A phenylalanine near the end of the target's chain lies among helical leucine, isoleucine and methionine side chains, with arginines close by and acidic residues toward the far end of the site. The target is a phage tail assembly chaperone from Pseudomonas, and the binder is a 63-residue helical minibinder.

Target sequence: MAKIKIAPAPTFGATVQIPRVGGESLAVGFTFKYLDRLALAAFIDQQQADAQVLVEGVDKRTVVEQAQAEIDVQVKNMLTVVDQWDFEDALGEDSLRALATTFAGAPEAVMSAYFQAYREARLGN

Starting binder sequence: MSERERRLFLSLAMFFTDYYNAVGEPGPVDKAAELMYKIAGVTDPKEQRELKRELKRLLRERQ

This is the structural model for those sequences.
Amino acid sequence: MAKIKIAPAPTFGATVQIPRVGGESLAVGFTFKYLDRLALAAFIDQQQADAQVLVEGVDKRTVVEQAQAEIDVQVKNMLTVVDQWDFEDALGEDSLRALATTFAGAPEAVMSAYFQAYREARLGN
Amino acid sequence: MSERERRLFLSLAMFFTDYYNAVGEPGPVDKAAELMYKIAGVTDPKEQRELKRELKRLLRERQ
Repeated sequence: MAKIKIAPAPTFGATVQIPRVGGESLAVGFTFKYLDRLALAAFIDQQQADAQVLVEGVDKRTVVEQAQAEIDVQVKNMLTVVDQWDFEDALGEDSLRALATTFAGAPEAVMSAYFQAYREARLGN
Repeated sequence: MSERERRLFLSLAMFFTDYYNAVGEPGPVDKAAELMYKIAGVTDPKEQRELKRELKRLLRERQ
């Protein structure tokens, strides 16, 4: 009978449906970093701070400037939670920025899949 | 309110809502998400400005 430790696996996998203009979505495998309850809370505190900056500046930025500011936050979020992915590109800030720029819906799909995994573990679905 | 502002508020609200669904309990940041959704849906310009002011105050106080 195996012994059970209070030690979570450091990562977990999920398939992300990357939306595309003019085509079917791409099913791409991602490996995510497990953040425990306090680390996840710290992550959301950072997102609240980033949301403040986005909201306070939205009336003062051009369309391109606002898109850039939102992409910067999206890349930071994905850098925090993504460990590996099945794109041929090496995972890093530049390739995450290319993902967010090329497939505008991709960052939301990635983060939704991340939180969905936690939701499924809690709710047993 | 411009369409890009509406899009920003909805995007931020969805992010915070996904977090709260993941942890299973509403928290203080949940009020910010509720305001963001409400602002995106309000048509009265005066009410919208008041809600935006409240949201900006709430986000500042939590830094």

Structures and binding outcomes alike come from computation, not measurement.

At the start, the binder's first helix lays Leu8, Leu12, Phe15, Phe16 and Tyr19 along the target, while its third helix reaches target Gln52, Val55 and Glu56. Each candidate makes one or more swaps in the reference, the best binder so far, and is compared with it. The starting design is the first reference.

Candidate 1 swaps Phe15 to Met and Phe16 to Glu, and is predicted to be strongly deleterious. In the reference, binder Phe15 rests against target Phe43, Gln47, Asn77, Met111 and Phe115, while binder Phe16 covers target Ile44, Gln47, Gln48 and Ala51. The candidate has no reliable placement. Removing both rings and bringing a charge to a largely nonpolar patch is a likely cause, though the swaps cannot be judged separately.

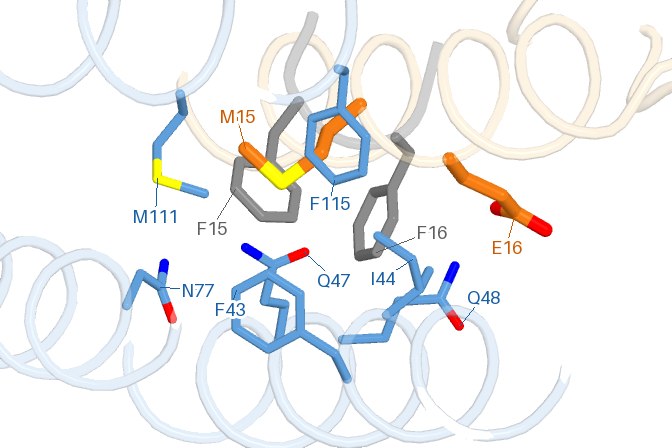
Phe15 to Met and Phe16 to Glu, with old side chains gray, new ones orange, and target residues, including Phe43, Ile44 and Phe115, blue. These views use one predicted model apiece and draw its polar contacts as dashes; a bond that most other predictions lack is treated as absent in the text.

Candidate 2 changes Arg60 to Lys in the third helix, which is expected to hurt. The arginine forms a salt bridge with target Glu56, whereas the lysine only grazes target Gln52. The charge is the same, so arginine's reach and broad guanidinium group may be what sustain the pairing.

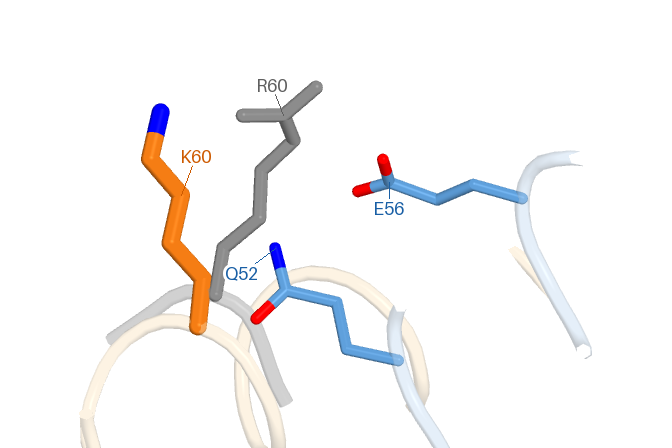
Arg60 to Lys, beside target Gln52 and Glu56.

Candidate 3 combines Arg60 to Asn with Arg62 to Tyr, and the predicted effect is deleterious. Binder Asn60 trades the salt bridge with target Glu56 for a hydrogen bond to target Gln52. Binder Tyr62 meets target Gln48, where the arginine had no lasting partner. These contacts, and others gained by binder Arg4 and Gln63, apparently fail to make up for the lost charge pair.

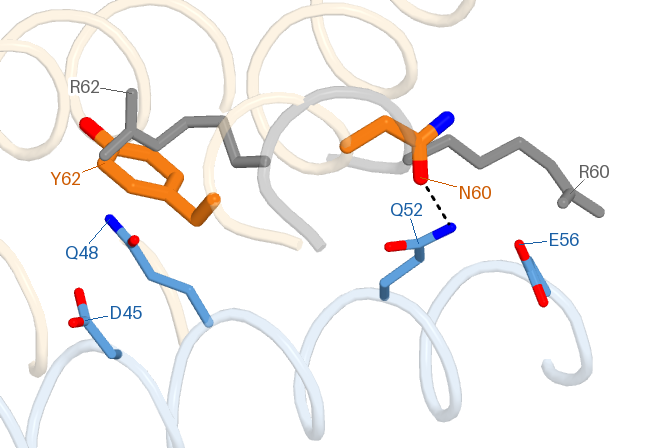
Arg60 to Asn and Arg62 to Tyr, with target Asp45, Gln48, Gln52 and Glu56.

Tyr19 to Gln, in candidate 4, is expected to hurt. The tyrosine lies against target Leu40, Ile44 and Phe115; glutamine keeps the latter two but exchanges Leu40 for Gln47. Binder Val23 picks up target Leu40, yet binder Phe15 loses target Phe43 and Asn77. The ring may therefore both cover nonpolar surface and help seat its neighbour one turn away.

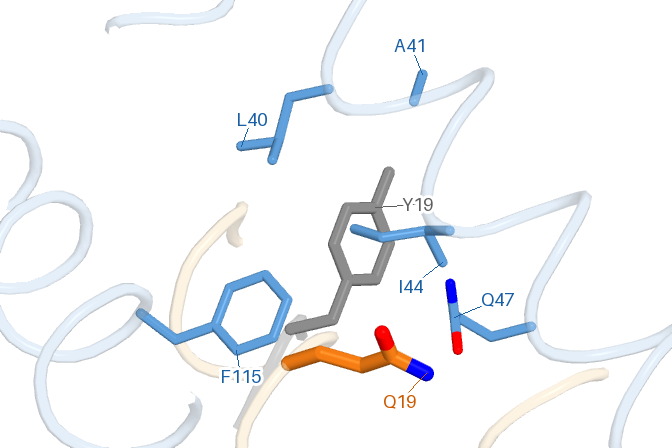
Tyr19 to Gln, among target Leu40, Ile44, Gln47 and Phe115.

Candidate 5 swaps Phe15 to Tyr and is predicted to be deleterious. The ring still touches target Gln47, Met111 and Phe115, but no longer Phe43 or Asn77. Only a hydroxyl has been added, which suggests that this pocket has little room for a longer side chain with a polar tip.

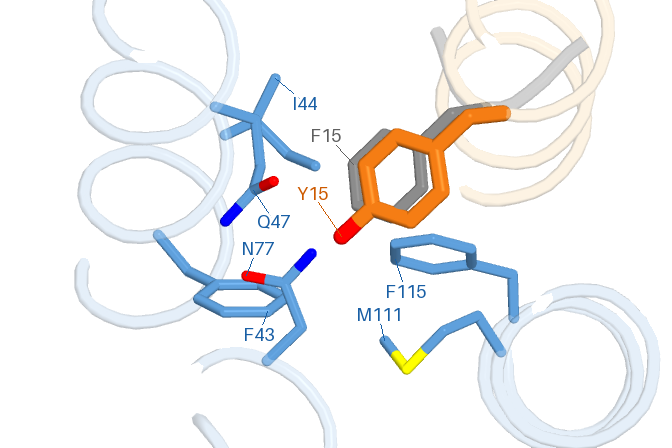
Phe15 to Tyr, with target Phe43, Gln47, Asn77, Met111 and Phe115.

Candidate 6 pairs Glu5 to Trp with Tyr19 to Gln, and together they are expected to hurt. Binder Glu5 normally leans on target Val58, near the like charge of target Asp59, and binder Tyr19 covers the patch around target Leu40. No dependable bound arrangement emerges. Since Gln19 alone retains one, the tryptophan probably adds to the disruption.

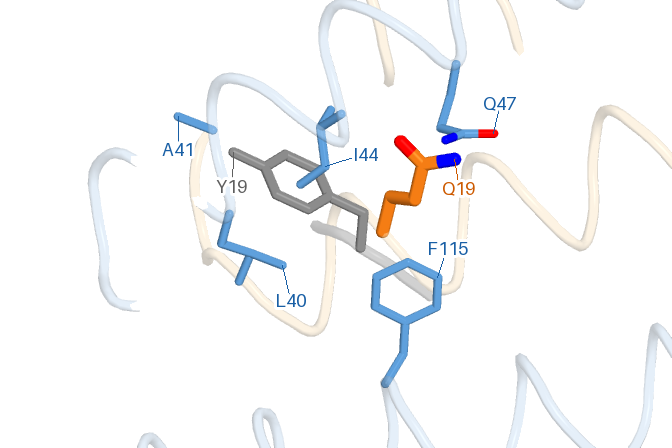
The Tyr19 to Gln swap of this pair, near target Leu40, Ile44 and Phe115.

In candidate 7, Arg62 to Leu and Gln63 to Ser are predicted to be deleterious. Neither original residue at the binder's end engages the target consistently. Leu62 now touches target Gln48, and Ser63 meets target Ala49 and hydrogen bonds to target Gln52, while binder Phe15 loses target Asn77. These contacts do not clearly explain the decline.

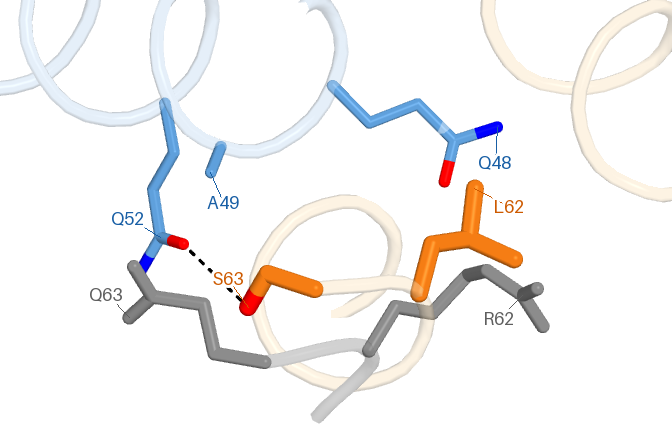
Arg62 to Leu and Gln63 to Ser, beside target Gln48, Ala49 and Gln52.

Candidate 8 changes Leu12 to Tyr, a swap expected to hurt. The leucine sits midway along the first helix, against target Ala51, and with tyrosine the binder cannot be placed with confidence. An alanine lets helices approach closely, so a large ring facing it may wedge them apart.

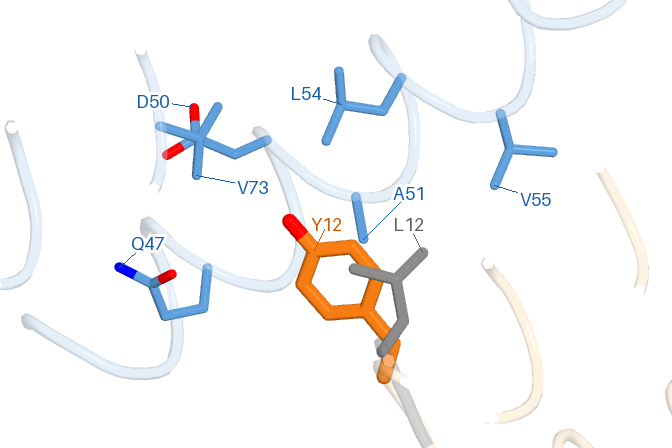
Leu12 to Tyr, with target Gln47, Ala51, Leu54 and Val55.

For candidate 9, Glu5 to Tyr, the prediction is deleterious. The glutamate's contact with target Val58 gives way to an uncertain binding arrangement. Removing the negative charge near target Asp59 is evidently not sufficient. As with tryptophan, a bulky aromatic group may fit this edge of the site poorly.

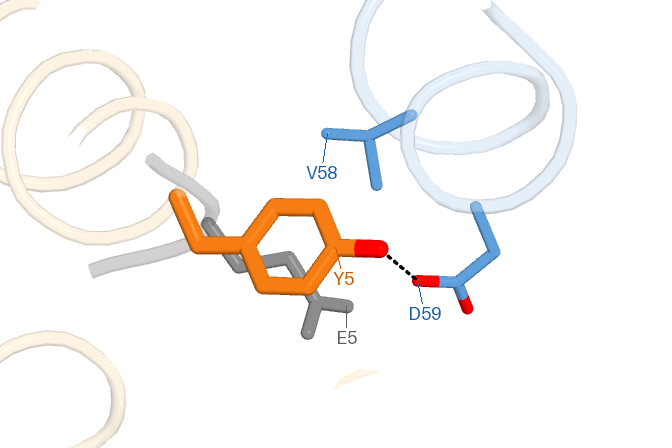
Glu5 to Tyr, next to target Val58 and Asp59.

Candidate 10 carries Phe15 to Thr and Gly24 to Trp, and is expected to hurt badly. In the reference, Phe15 fills the pocket by target Phe43 and Met111, and loop residue Gly24 just brushes target Arg122. The candidate yields no trustworthy complex. Threonine is probably too small to replace the ring, and the loop may need glycine's flexibility, but either swap could be responsible.

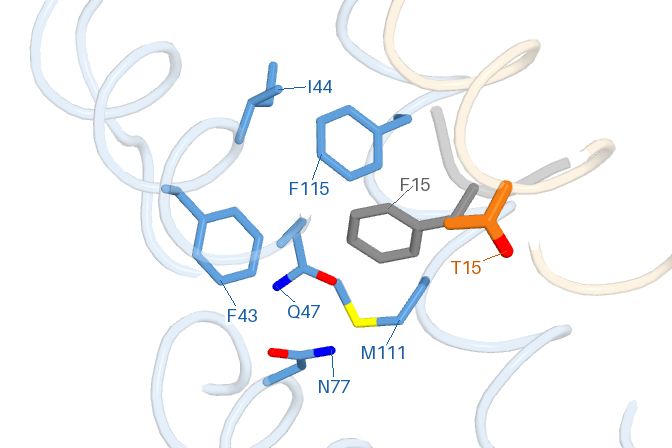
Phe15 to Thr, among target Phe43, Asn77, Met111 and Phe115.

Candidate 11 carries Asn21 to Arg and Arg49 to Lys, and is predicted to be beneficial. Binder Asn21 rests on target Arg119 and makes a backbone hydrogen bond to target Arg122; the new arginine only skims them. Binder position 49 has no stable target contact with either side chain. Elsewhere, binder Leu59 gains target Ala51 and binder Gln63 hydrogen bonds to target Gln48, while binder Phe15 loses target Asn77. The local contacts offer no clear reason for the gain. Both swaps are carried forward in the new reference.

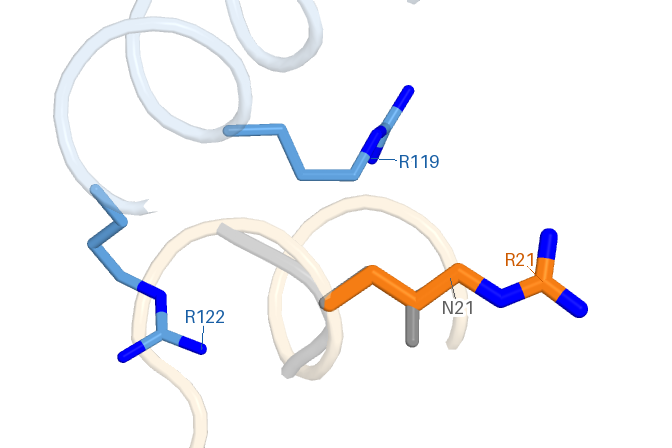
Asn21 to Arg, beside target Arg119 and Arg122.

Val23 to Leu and Glu25 to Pro make candidate 12, which is predicted to be highly deleterious. Binder Val23 lightly touches target Leu40 and Arg122, whereas leucine makes a backbone hydrogen bond to that arginine. In the adjoining loop, proline meets target Leu123 but gives up the glutamate's salt bridge to target Arg37. Binder Ala22 also loses its backbone bond to target Arg122. The missing charge pair and a stiffer loop are both plausible causes.

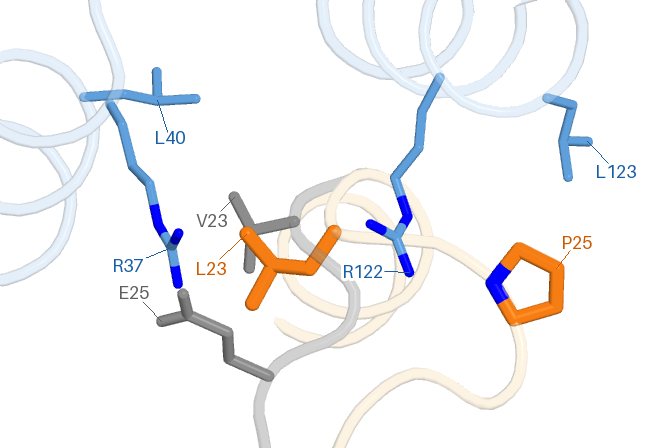
Val23 to Leu and Glu25 to Pro, with target Arg37, Leu40, Arg122 and Leu123.

Candidate 13 swaps Glu5 to Lys and Pro45 to Lys, with a neutral predicted effect. Binder Lys5 keeps target Val58 and replaces the like-charge approach to target Asp59 with a salt bridge. Binder position 45 has no regular target partner before or after. Binder Lys52 also pairs with target Asp59, but binder Ser11 loses its hydrogen bond to target Glu108, and binder Phe15 loses target Ile44. Gains and losses may cancel, and the reference stays.

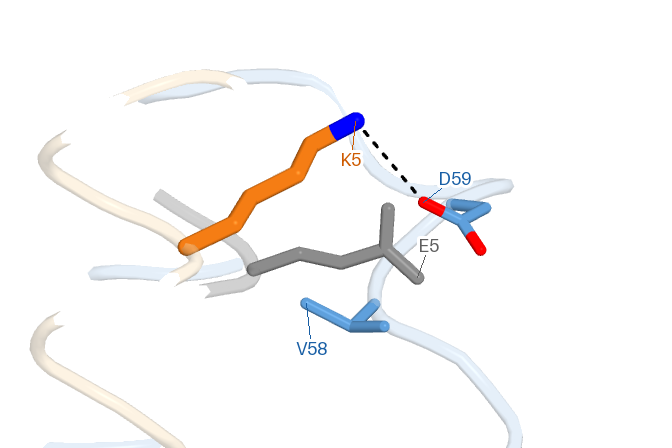
The Glu5 to Lys swap of this pair, with target Val58 and Asp59.

Candidate 14 joins Ser11 to Lys with Phe16 to Leu and is expected to hurt considerably. Binder position 11 exchanges a hydrogen bond to target Glu108 for a salt bridge to target Glu70, which binder Leu8 no longer touches. Binder Leu16 reaches only target Gln48, where the ring also covered Ile44, Gln47 and Ala51. That reduced coverage is a likely cost, although the lysine may contribute.

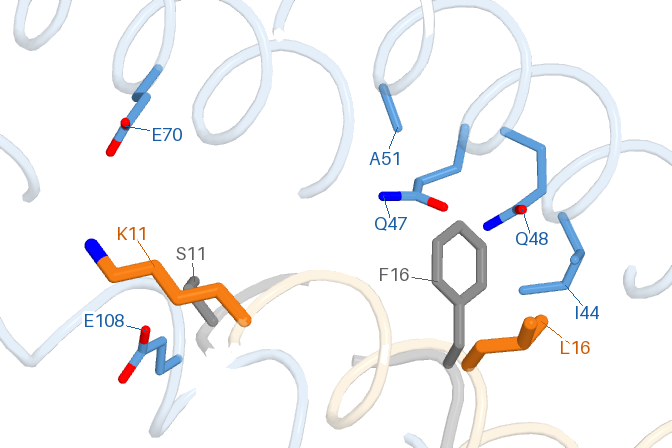
Ser11 to Lys and Phe16 to Leu, near target Ile44, Gln48, Ala51, Glu70 and Glu108.

Candidate 15 swaps Glu5 to Lys alone and is predicted to be strongly beneficial. The lysine stays against target Val58 and the like-charge approach to target Asp59 disappears, though no salt bridge appears this time. Instead, binder Ser2 hydrogen bonds to that aspartate. Binder Leu35 gains target Gln48, while binder Phe9 and Lys56 leave target Val55. A flexible, positive side chain plausibly suits this acidic edge better than an acid or a ring. Comparison with candidate 13 suggests that Pro45 to Lys offsets the benefit there, perhaps by altering the start of the third helix. This candidate becomes the reference.

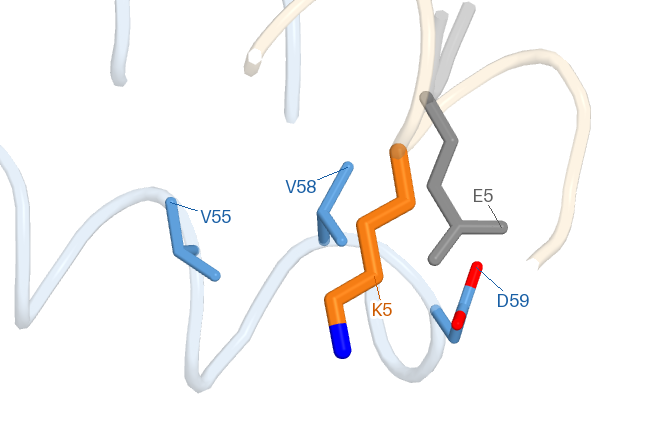
Glu5 to Lys, with target Val55, Val58 and Asp59.

In candidate 16, Tyr19 to Asp and Arg21 to Phe are expected to hurt severely. In the reference, Tyr19 covers target Leu40, Ile44 and Phe115, and Arg21 now lies along target Arg119 with a backbone hydrogen bond to target Arg122. The altered binder finds no convincing position. A short, charged aspartate probably suits the nonpolar patch poorly, but its effect is not isolated.

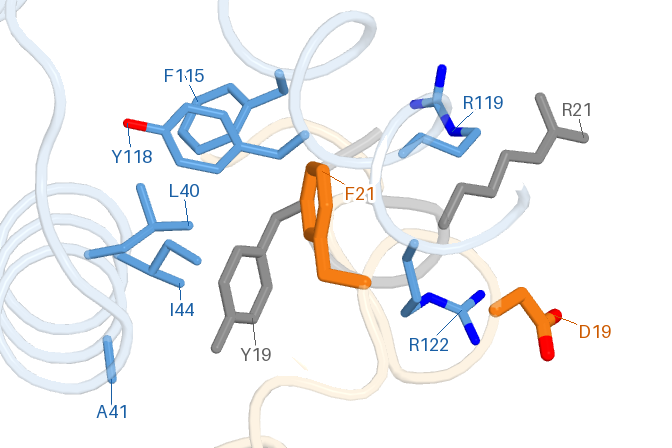
Tyr19 to Asp and Arg21 to Phe, among target Leu40, Ile44, Phe115, Arg119 and Arg122.

Candidate 17 makes the swaps Leu12 to Trp and Phe15 to Tyr, and a large deleterious effect is predicted. Binder Trp12 keeps target Ala51 and adds Gln48. Binder Tyr15, however, leaves the pocket of target Phe43, Gln47, Met111 and Phe115 for Glu108. The binder shifts, and its Tyr19 loses target Leu40. Enlarging two residues on one helical face may prevent it from seating as before.

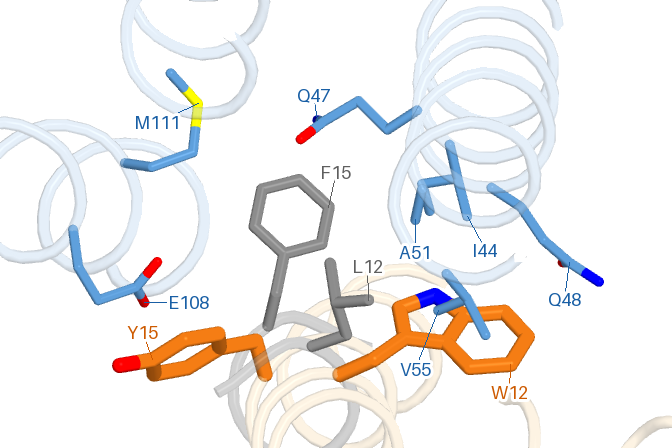
Leu12 to Trp and Phe15 to Tyr, with target Gln48, Ala51, Glu108 and Met111.

Arg4 to Glu and Tyr19 to Phe, in candidate 18, are expected to hurt greatly. Binder Arg4 hydrogen bonds to the backbone of target Val58 and Arg61; glutamate cannot donate such bonds and instead rests on target Val63. Binder Phe19 keeps target Leu40, Ile44 and Phe115. The binder moves, and its Lys5 takes over the backbone bonds. The charge reversal near an acidic region looks the likelier cause, though neither swap is tested alone.

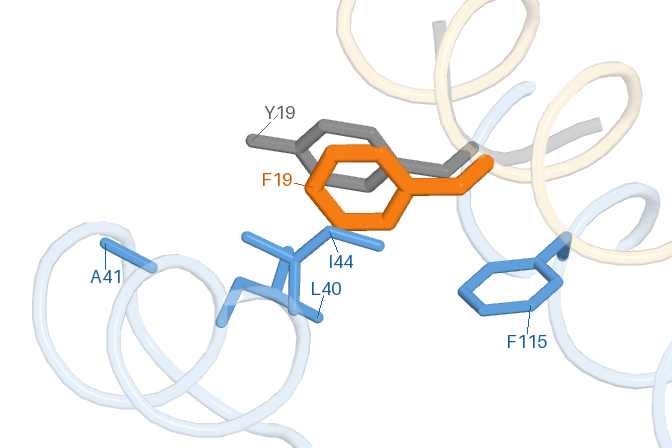
Tyr19 to Phe, beside target Leu40, Ala41, Ile44 and Phe115.

Candidate 19 changes Phe16 to His and is predicted to be strongly deleterious. Phenylalanine spans target Ile44, Gln47, Gln48 and Ala51, whereas histidine leaves the binder's placement unresolved. A smaller, more polar ring seems unable to stand in, which agrees with the reduced coverage seen for leucine.

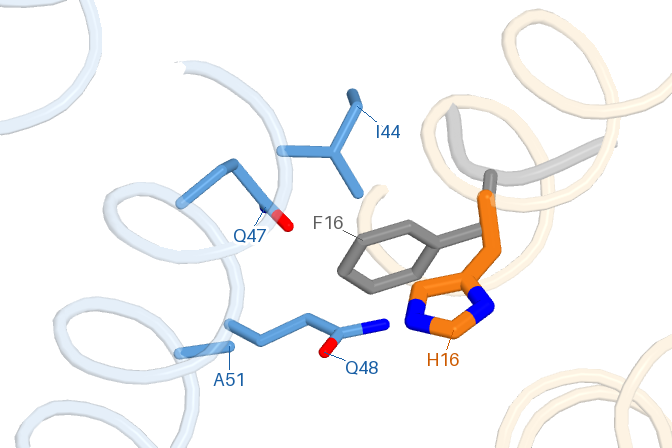
Phe16 to His, with target Ile44, Gln47, Gln48 and Ala51.

The best design overall is candidate 15, which carries Glu5 to Lys, Asn21 to Arg and Arg49 to Lys. It is predicted to be far better than the start, and its interface is modelled with confidence.

Final binder sequence: MSERKRRLFLSLAMFFTDYYRAVGEPGPVDKAAELMYKIAGVTDPKEQKELKRELKRLLRERQ

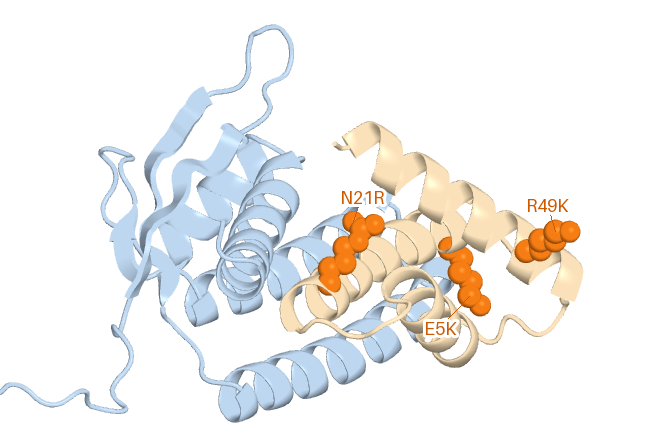
The whole final complex, with the target pale blue, the binder pale orange and the side chains that differ from the start as orange spheres.

The predictions favor a binder whose first helix presents a closely fitted hydrophobic face. That means phenylalanine at binder position 15 against target Phe43, Met111 and Phe115, phenylalanine at 16 across target Ile44 to Ala51, and tyrosine at 19 over target Leu40, Ile44 and Phe115. Leucine suits binder position 12, opposite target Ala51. Binder Leu8, and Leu35 and Ile39 from the second helix, extend the modelled interface, although no swap tests them.

At the acidic end, around target Asp59, the predictions favor lysine at binder position 5, the clearest single gain, alongside Arg4 bonding to the target backbone. Binder Arg21 and Lys49 are supported only as a pair. Keeping binder Arg60 is favored in the starting design, though it is not among the final contacts, and keeping binder Glu25 and Pro45 is suggested by paired swaps.

The changes to avoid, by these predictions, are smaller or more polar side chains at binder positions 15, 16 and 19, even an added hydroxyl at 15, and aromatic bulk at 5 or 12. Swaps that add contacts at the binder's tail bring no predicted benefit, and a new salt bridge does not by itself signal a better design.